# Mutating a minibinder against a Clostridium HNH domain protein

The target is an HNH domain-containing protein from Clostridium.

Target sequence: MDNIILFNEIDDIRVTNRKGVAYPQVIVDGYGEIPFPDGPYVPNNSARLRPKFTARYKELFKEWWISQGRPWPEGNVNIHHIKPLSKGGDNSFENLIPLVQPDEHQPFTNWWRSYP

Starting binder: QSSSSSGMTKEEARAQARELRKLAEEQAKKFMSGGVSPEIRKYIKRFLKLAIEVIKELLSEASQQ

Computed backbone of the complex, before any changes:
Amino acid sequence: MDNIILFNEIDDIRVTNRKGVAYPQVIVDGYGEIPFPDGPYVPNNSARLRPKFTARYKELFKEWWISQGRPWPEGNVNIHHIKPLSKGGDNSFENLIPLVQPDEHQPFTNWWRSYP
Amino acid sequence: QSSSSSGMTKEEARAQARELRKLAEEQAKKFMSGGVSPEIRKYIKRFLKLAIEVIKELLSEASQQ
């Protein structure tokens, strides 16, 4: 039995939601793999913070993202909250990442509906 | 004593403005260091201009409470 194989299998353990679906694996050009955010997953900040996630704030994020040397994705881009506002996230740029809709963004939306 | 309002508090708005100011300072340092391409310098300038506007809006909203 190869110890290296067993070690790699253990290191690839991913969080699953209540429907048994593994956290999505998406790699973003110039950034890397989208991380699973730390808890706790409260309070729900959506009512407080969603109104501040304006078109101007999104434009500010886009300018910053590109200024870091990262390409803006082509197509229908939606800015994803790595830690959802409803699960204790905020609008800081560290918590934001541009994803292509629907293939990259929708899986995260669906996943968080059943987590924790 | 009762901070029951929906939306962003004064303290949260000030914290967000401080975070954006920190990012603006980091970008200004990058711009001044001379290590960025002309294309990246363009985006830094656009970011800094817009960041000043957003920071002013956050601080204006905090002062209106």
């Amino acid at each position: 039995m190869d110890n290296i194989i067993l070690f790699n299998e253990i290191d690839d353990i991913r969080v699953t939601n209540r429907k048994g679906v593994a956290y999505p694996q998406v790699i973003v050009d110039g950034y890397g793999e989208i991380p699973f955010p730390d808890g706790p997953y409260v309070p729900n900040n959506s009512a407080r913070l969603r109104p501040k996630f304006t078109a101007r704030y999104k434009e500010l994020f886009k300018e910053w993202w590109i200024s870091q040397g990262r390409p803006w994705p082509e197509g229908n881009v939606n800015i994803h909250h790595i830690k959802p506002l409803s699960k204790g996230g905020d609008n800081s740029f560290e918590n934001l990442i541009p994803l292509v809709q629907p293939d990259e963004h929708q899986p995260f939306t669906n996943w968080w509906r059943s987590y924790p | 004593q009762s901070s029951s309002s929906s939306g962003m508090t004064k303290e949260e708005a000030r914290a967000q403005a401080r975070e954006l100011r920190k990012l603006a300072e980091e970008q200004a340092k990058k711009f001044m260091s001379g290590g960025v391409s002309p294309e990246i310098r363009k985006y830094i300038k656009r970011f800094l201009k817009l960041a000043i506007e957003v920071i002013k809006e956050l601080l204006s909203e905090a002062s209106q409470q």

All structures and binding effects described here are computed predictions, and none has been measured.

## Along the binder's helices

The first candidate carries Leu23Glu, replacing a first-helix leucine that rests against target Phe93. Predicted affinity falls sharply. The glutamate gives up Phe93 to touch and hydrogen-bond with target Trp64, probably a poor trade that puts charge in a hydrophobic patch.

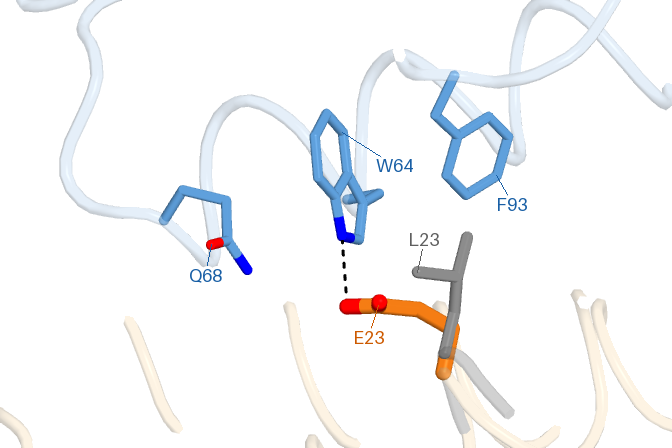
Leu23Glu beside target Trp64, Gln68 and Phe93, with the old side chain gray, the new one orange and target residues blue. Only one of the repeated predictions is pictured each time, with dashes for its possible hydrogen bonds; the discussion ignores those that don't recur across predictions.

Glu53Asp shortens a second-helix side chain that forms a salt bridge with target Arg56. Predicted binding is essentially unchanged. Aspartate keeps the bridge, so either length appears to serve, and the starting design remains the current lead.

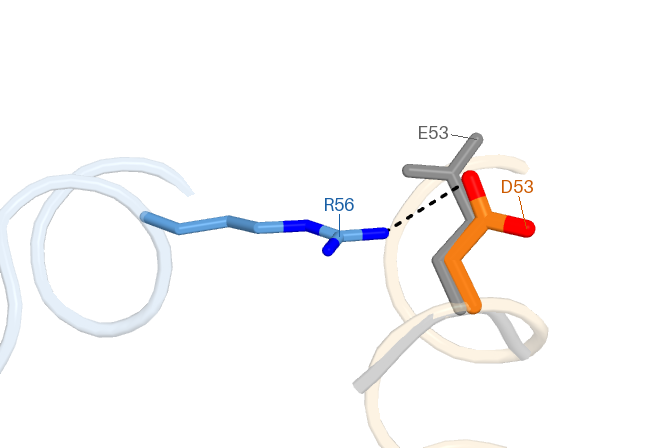
Glu53Asp beside target Arg56.

Ala13Leu enlarges a first-helix residue with no stable target contact. It is predicted to improve binding and joins the current lead. Leu13 makes no stable contact either, but binder Met8 now reaches target Leu49. The effect may be indirect, through the positioning of the neighboring loop.

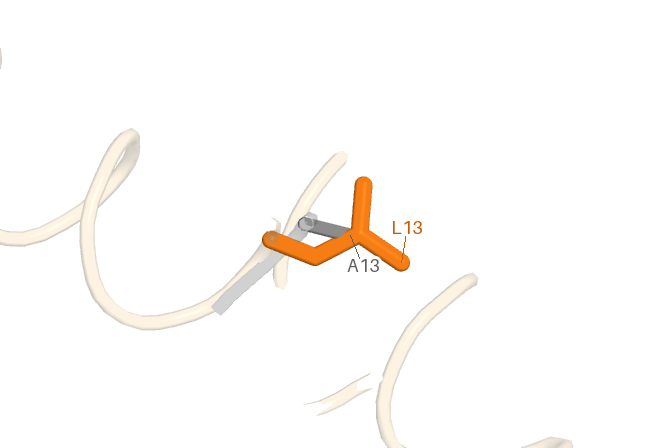
Ala13Leu, with no target residue near enough to draw.

The next candidate combines Glu12Asn, Ile44Val and Phe47Leu. Binder Glu12 pairs with target Arg48, Ile44 grazes target Ser67, and Phe47 nestles among target Leu60, Glu63, Trp64 and Phe93. Predicted binding is much weaker, and the model cannot place the binder reliably. Losing the aromatic ring may matter, but the mutations cannot be judged separately.

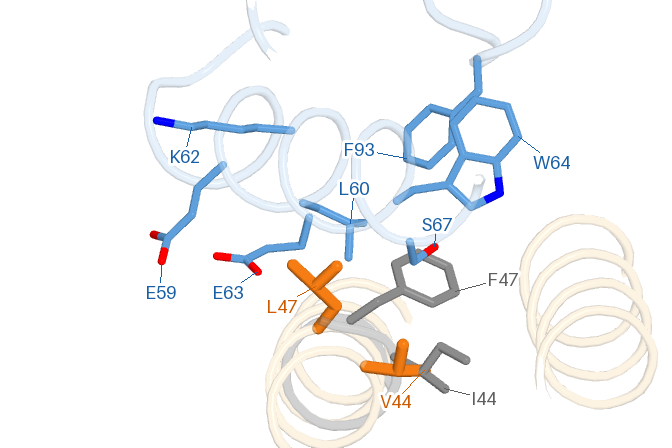
Phe47Leu and Ile44Val overlaid on the lead's pose, near target Leu60, Glu63, Trp64, Ser67 and Phe93.

## The ends and the middle of the interface

Glu12Leu removes the acid that pairs with target Arg48. Predicted affinity holds about level, and the mutation is not kept. Leu12 lies against target Leu49, binder Met8 and Thr9 meet Arg48, and Leu13 reaches target Lys52. Met8 leaves Leu49 and Lys52, while binder Leu50 loses target Arg56. The new packing plausibly offsets these losses and the missing salt bridge.

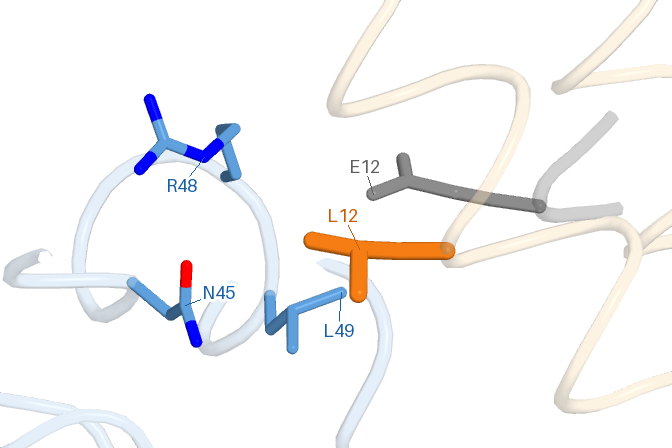
Glu12Leu beside target Asn45, Arg48 and Leu49.

Ser6Tyr, Lys30Ser and Arg46Thr come together. Binder Ser6, in the opening loop, brushes target Arg48, Lys30 skims target Ser67 and Gln68, and Arg46 leans on target Glu63. Predicted affinity decreases greatly, with no dependable binding mode. Removing a positive charge beside Glu63 could contribute, though it is not tested alone.

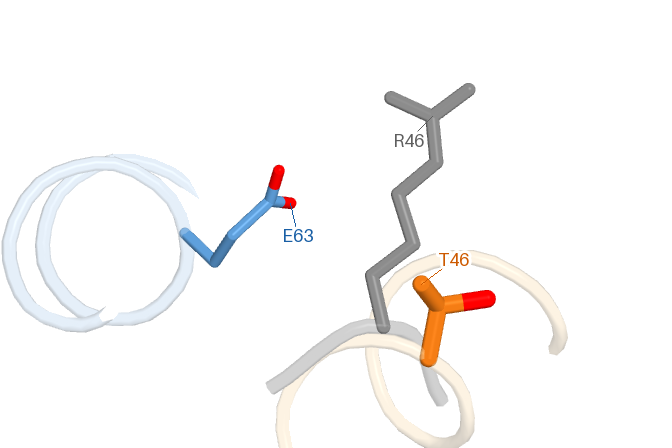
Arg46Thr overlaid on the lead's pose, beside target Glu63.

Leu50Glu changes a second-helix leucine lying across target Arg56, Glu59 and Leu60. The candidate is predicted to bind far more weakly. Glu50 forms a salt bridge with Arg56 but gives up the packing, which suggests that a close nonpolar fit is worth more here than an ion pair.

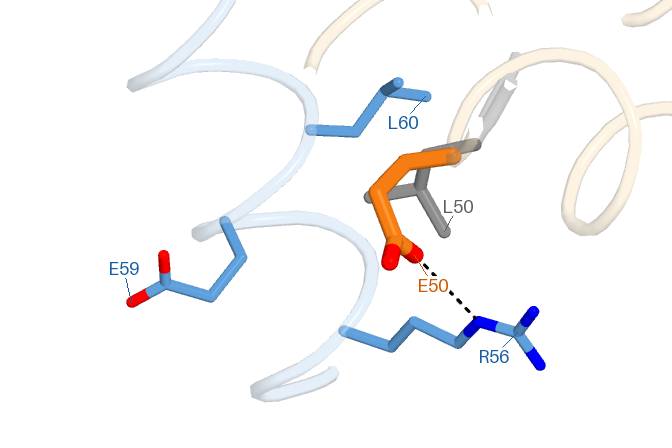
Leu50Glu beside target Arg56, Glu59 and Leu60.

Ile40Tyr replaces a second-helix residue that sits against target Ser67. It is predicted to impair binding severely. The tyrosine contacts target Ile66 and Gly69 instead, and binder Gln27 loses its packing on target Trp64. The long ring may not fit where the compact isoleucine does.

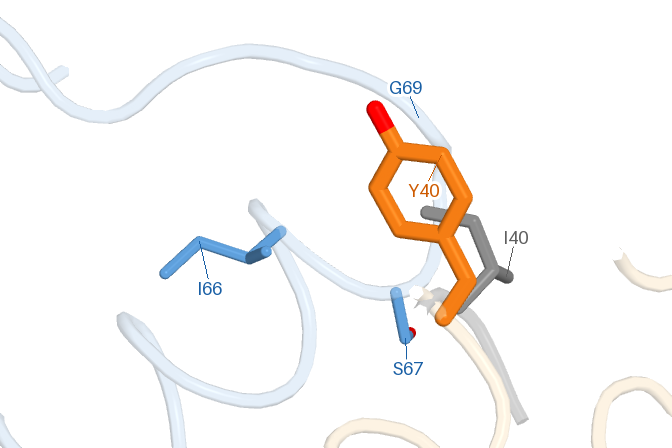
Ile40Tyr beside target Ile66, Ser67 and Gly69.

## Around target Leu60 and Glu63

Phe47Tyr adds a hydroxyl to the ring held among target Leu60, Glu63, Trp64 and Phe93. Predicted affinity falls steeply. Tyr47 keeps the same neighbors, and binder Leu50 loses target Arg56. The contacts explain little, but burying a hydroxyl without a hydrogen-bond partner is generally costly.

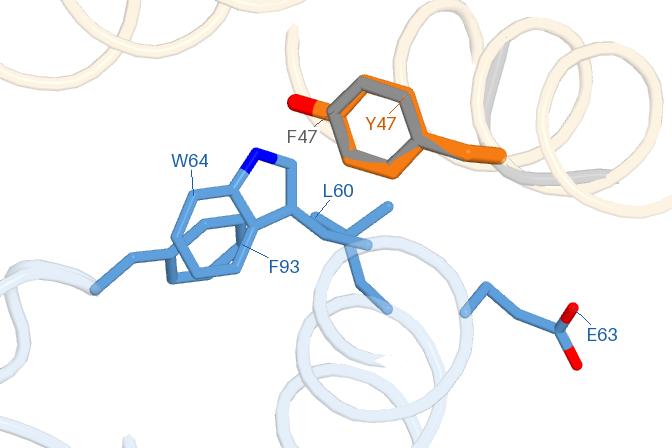
Phe47Tyr among target Leu60, Glu63, Trp64 and Phe93.

Tyr43Gln, Phe47Ile and Glu57Lys all alter the second helix. Binder Tyr43 covers target Glu63, Ile66 and Ser67, Phe47 fills the site beside target Trp64, and Glu57 bridges to target Arg56. Predicted binding is far weaker, and the binder's placement becomes uncertain. Lost ring packing and a positive charge facing Arg56 could both contribute.

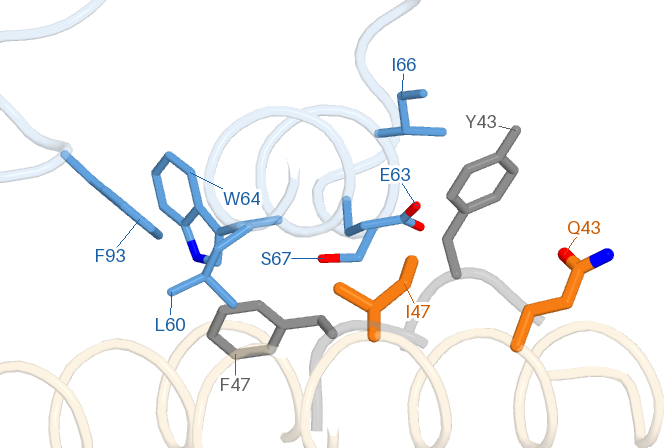
Phe47Ile and Tyr43Gln overlaid on the lead's pose, near target Leu60, Glu63, Trp64, Ile66, Ser67 and Phe93.

Gln16Val, Leu20Tyr and Val54Asp span both helices. Binder Gln16 hydrogen-bonds to target Tyr57, Leu20 touches target Leu60 and Phe93, and Val54 also meets Leu60. Predicted affinity decreases sharply, and the binder docks differently. Val16 now touches target Arg48, Tyr20 meets target Arg50 and Pro51, and Asp54 lies against target Lys52 while pairing with Arg50. Together, the mutations probably spoil the fit around Leu60.

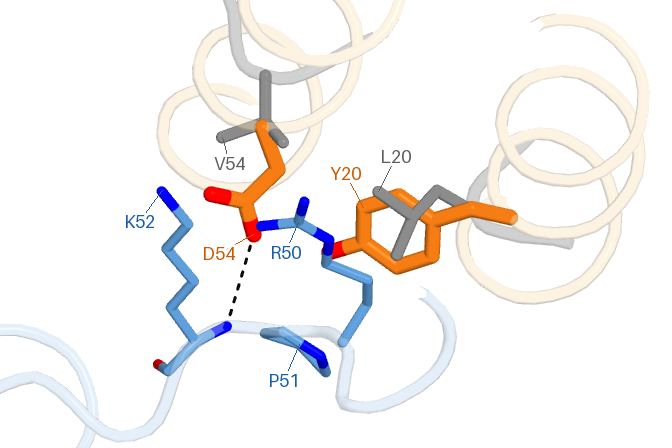
Val54Asp and Leu20Tyr near target Arg50, Pro51 and Lys52, with the lead overlaid on the candidate's pose.

Another candidate joins Phe47Tyr, Leu50Gln and Glu53Asp. Binder Phe47 and Leu50 both press on target Leu60, and Glu53 pairs with target Arg56. This combination is predicted to impair binding greatly. None of the new residues holds a lasting target contact. The earlier single mutations make Tyr47 a likelier cause than Asp53, and polar Gln50 may add to the loss.

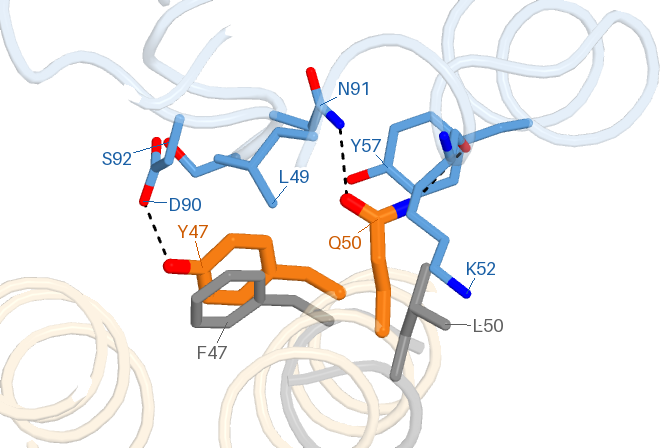
Phe47Tyr and Leu50Gln near target Leu49, Lys52, Tyr57, Asp90, Asn91 and Ser92, with the lead overlaid on the candidate's pose.

## The second helix

Tyr43His puts a smaller ring where tyrosine covers target Glu63, Ile66 and Ser67. Predicted affinity rises, and this candidate becomes the current lead. His43 still packs against Ile66 and Ser67 and now hydrogen-bonds to Glu63. That bond may outweigh two losses elsewhere: binder Gln27 no longer packs on target Trp64, and binder Glu53 releases target Arg56.

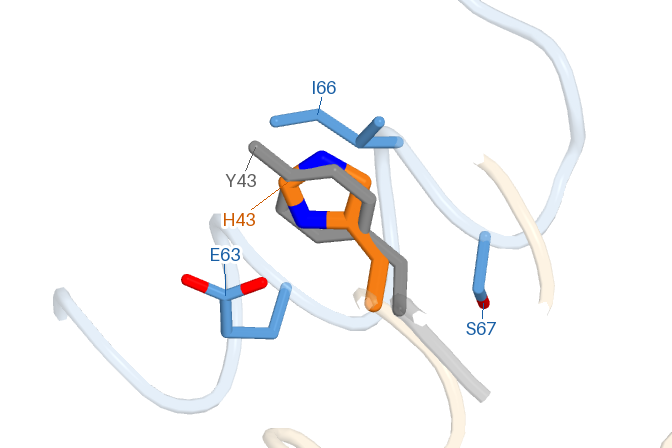
Tyr43His beside target Glu63, Ile66 and Ser67.

Leu50Tyr enlarges the leucine that now touches target Glu59 and Leu60. The candidate is predicted to bind much more weakly. Tyr50 keeps those contacts and reaches target Glu63, while binder Glu19 moves away from target Glu94. Neither change explains the loss, though a bulky, polar-tipped ring may fit this site poorly.

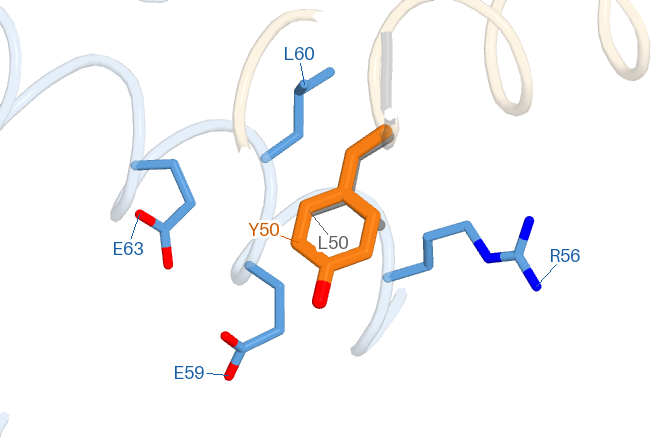
Leu50Tyr beside target Arg56, Glu59, Leu60 and Glu63.

Glu61Arg reverses the charge of a residue that forms a salt bridge with target Lys52. Predicted binding is much weaker. Arg61 remains close to the lysine, so attraction has probably turned into repulsion.

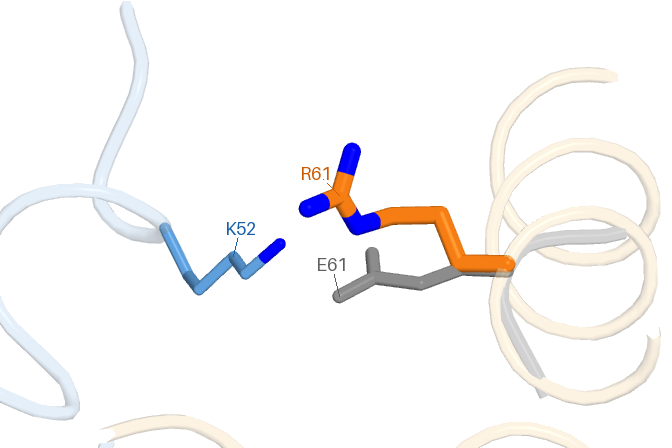
Glu61Arg beside target Lys52.

## Around target Trp64 and Phe93

Gly7Ser, Glu19Tyr and Gln27Asn are made together. Binder Gly7, in the loop, only grazes target Arg48. On the first helix, Glu19 sits near the like charge of target Glu94, and Gln27 hydrogen-bonds to target Ser67. Predicted affinity increases, and all three mutations enter the current lead.

Ser7 still only grazes Arg48. Tyr19 packs against target Ser92 and hydrogen-bonds to Glu94 and the backbone of target Phe93. Asn27 bonds to both Ser67 and target Gln68, and binder Lys30 also gains a bond to Gln68. Relieved repulsion and added hydrogen bonds are plausible reasons, but no single mutation can be credited.

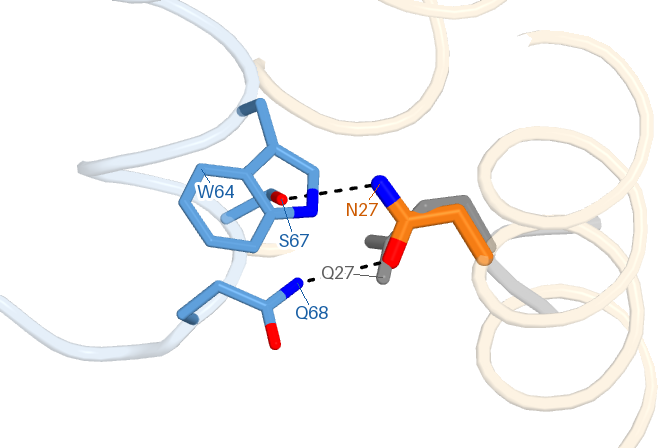
Gln27Asn beside target Trp64, Ser67 and Gln68.

Phe47Ile, now on its own, replaces the ring among target Leu60, Glu63, Trp64 and Phe93. Predicted affinity falls, so the lead keeps phenylalanine. Ile47 no longer reaches Phe93, binder Leu20 shifts from Leu60 to target Tyr57, and binder Asn27 loses its bonds to target Ser67 and Gln68. Binder Leu23 gains Trp64 and Arg46 bridges to Glu63, apparently without making up for the incompletely filled site.

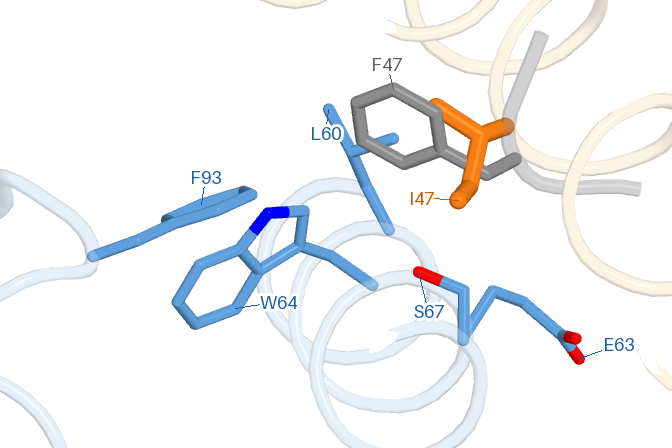
Phe47Ile among target Leu60, Glu63, Trp64, Ser67 and Phe93.

## The whole interface

The best design carries Gly7Ser, Ala13Leu, Glu19Tyr, Gln27Asn and Tyr43His. It is predicted to bind far more tightly than the starting design, with a confidently modelled interface.

Final binder: QSSSSSSMTKEELRAQARYLRKLAEENAKKFMSGGVSPEIRKHIKRFLKLAIEVIKELLSEASQQ

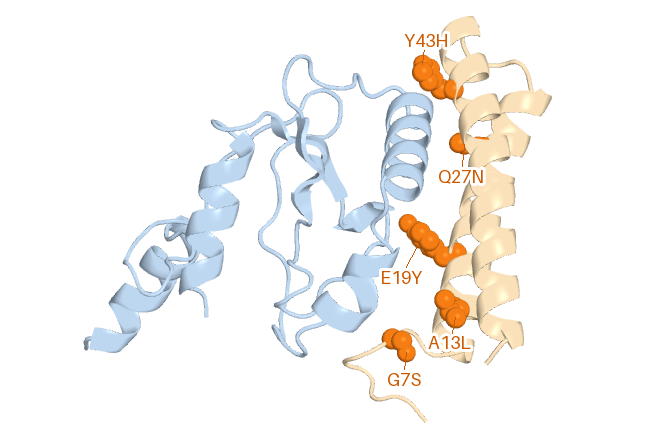
The final complex, with the target pale blue, the binder pale orange and the mutated side chains as orange spheres.

The predictions favor a closely fitted nonpolar center over target Leu60, Trp64 and Phe93. Binder position 47 does best with phenylalanine, ahead of both tyrosine and isoleucine. Leucines at 23 and 50 flank it, with compact Ile40 against target Ser67. Leu20 and Val54 also cover Leu60, though they are changed only in combination.

Around that center, the predictions favor matched polar groups on the binder: histidine at 43 for target Glu63, an acid at 61 for target Lys52 and, on evidence from a combined change, Tyr19 and Asn27 for target Glu94, Ser67 and Gln68. Glu57 retains its bridge to target Arg56. Leucine at 13 appears to help indirectly, while position 12 accepts glutamate or leucine and position 53 either acid.

The changes to avoid, by these predictions, are acids at binder positions 23 and 50, tyrosine at 40, 47 or 50, and a positive charge facing target Lys52.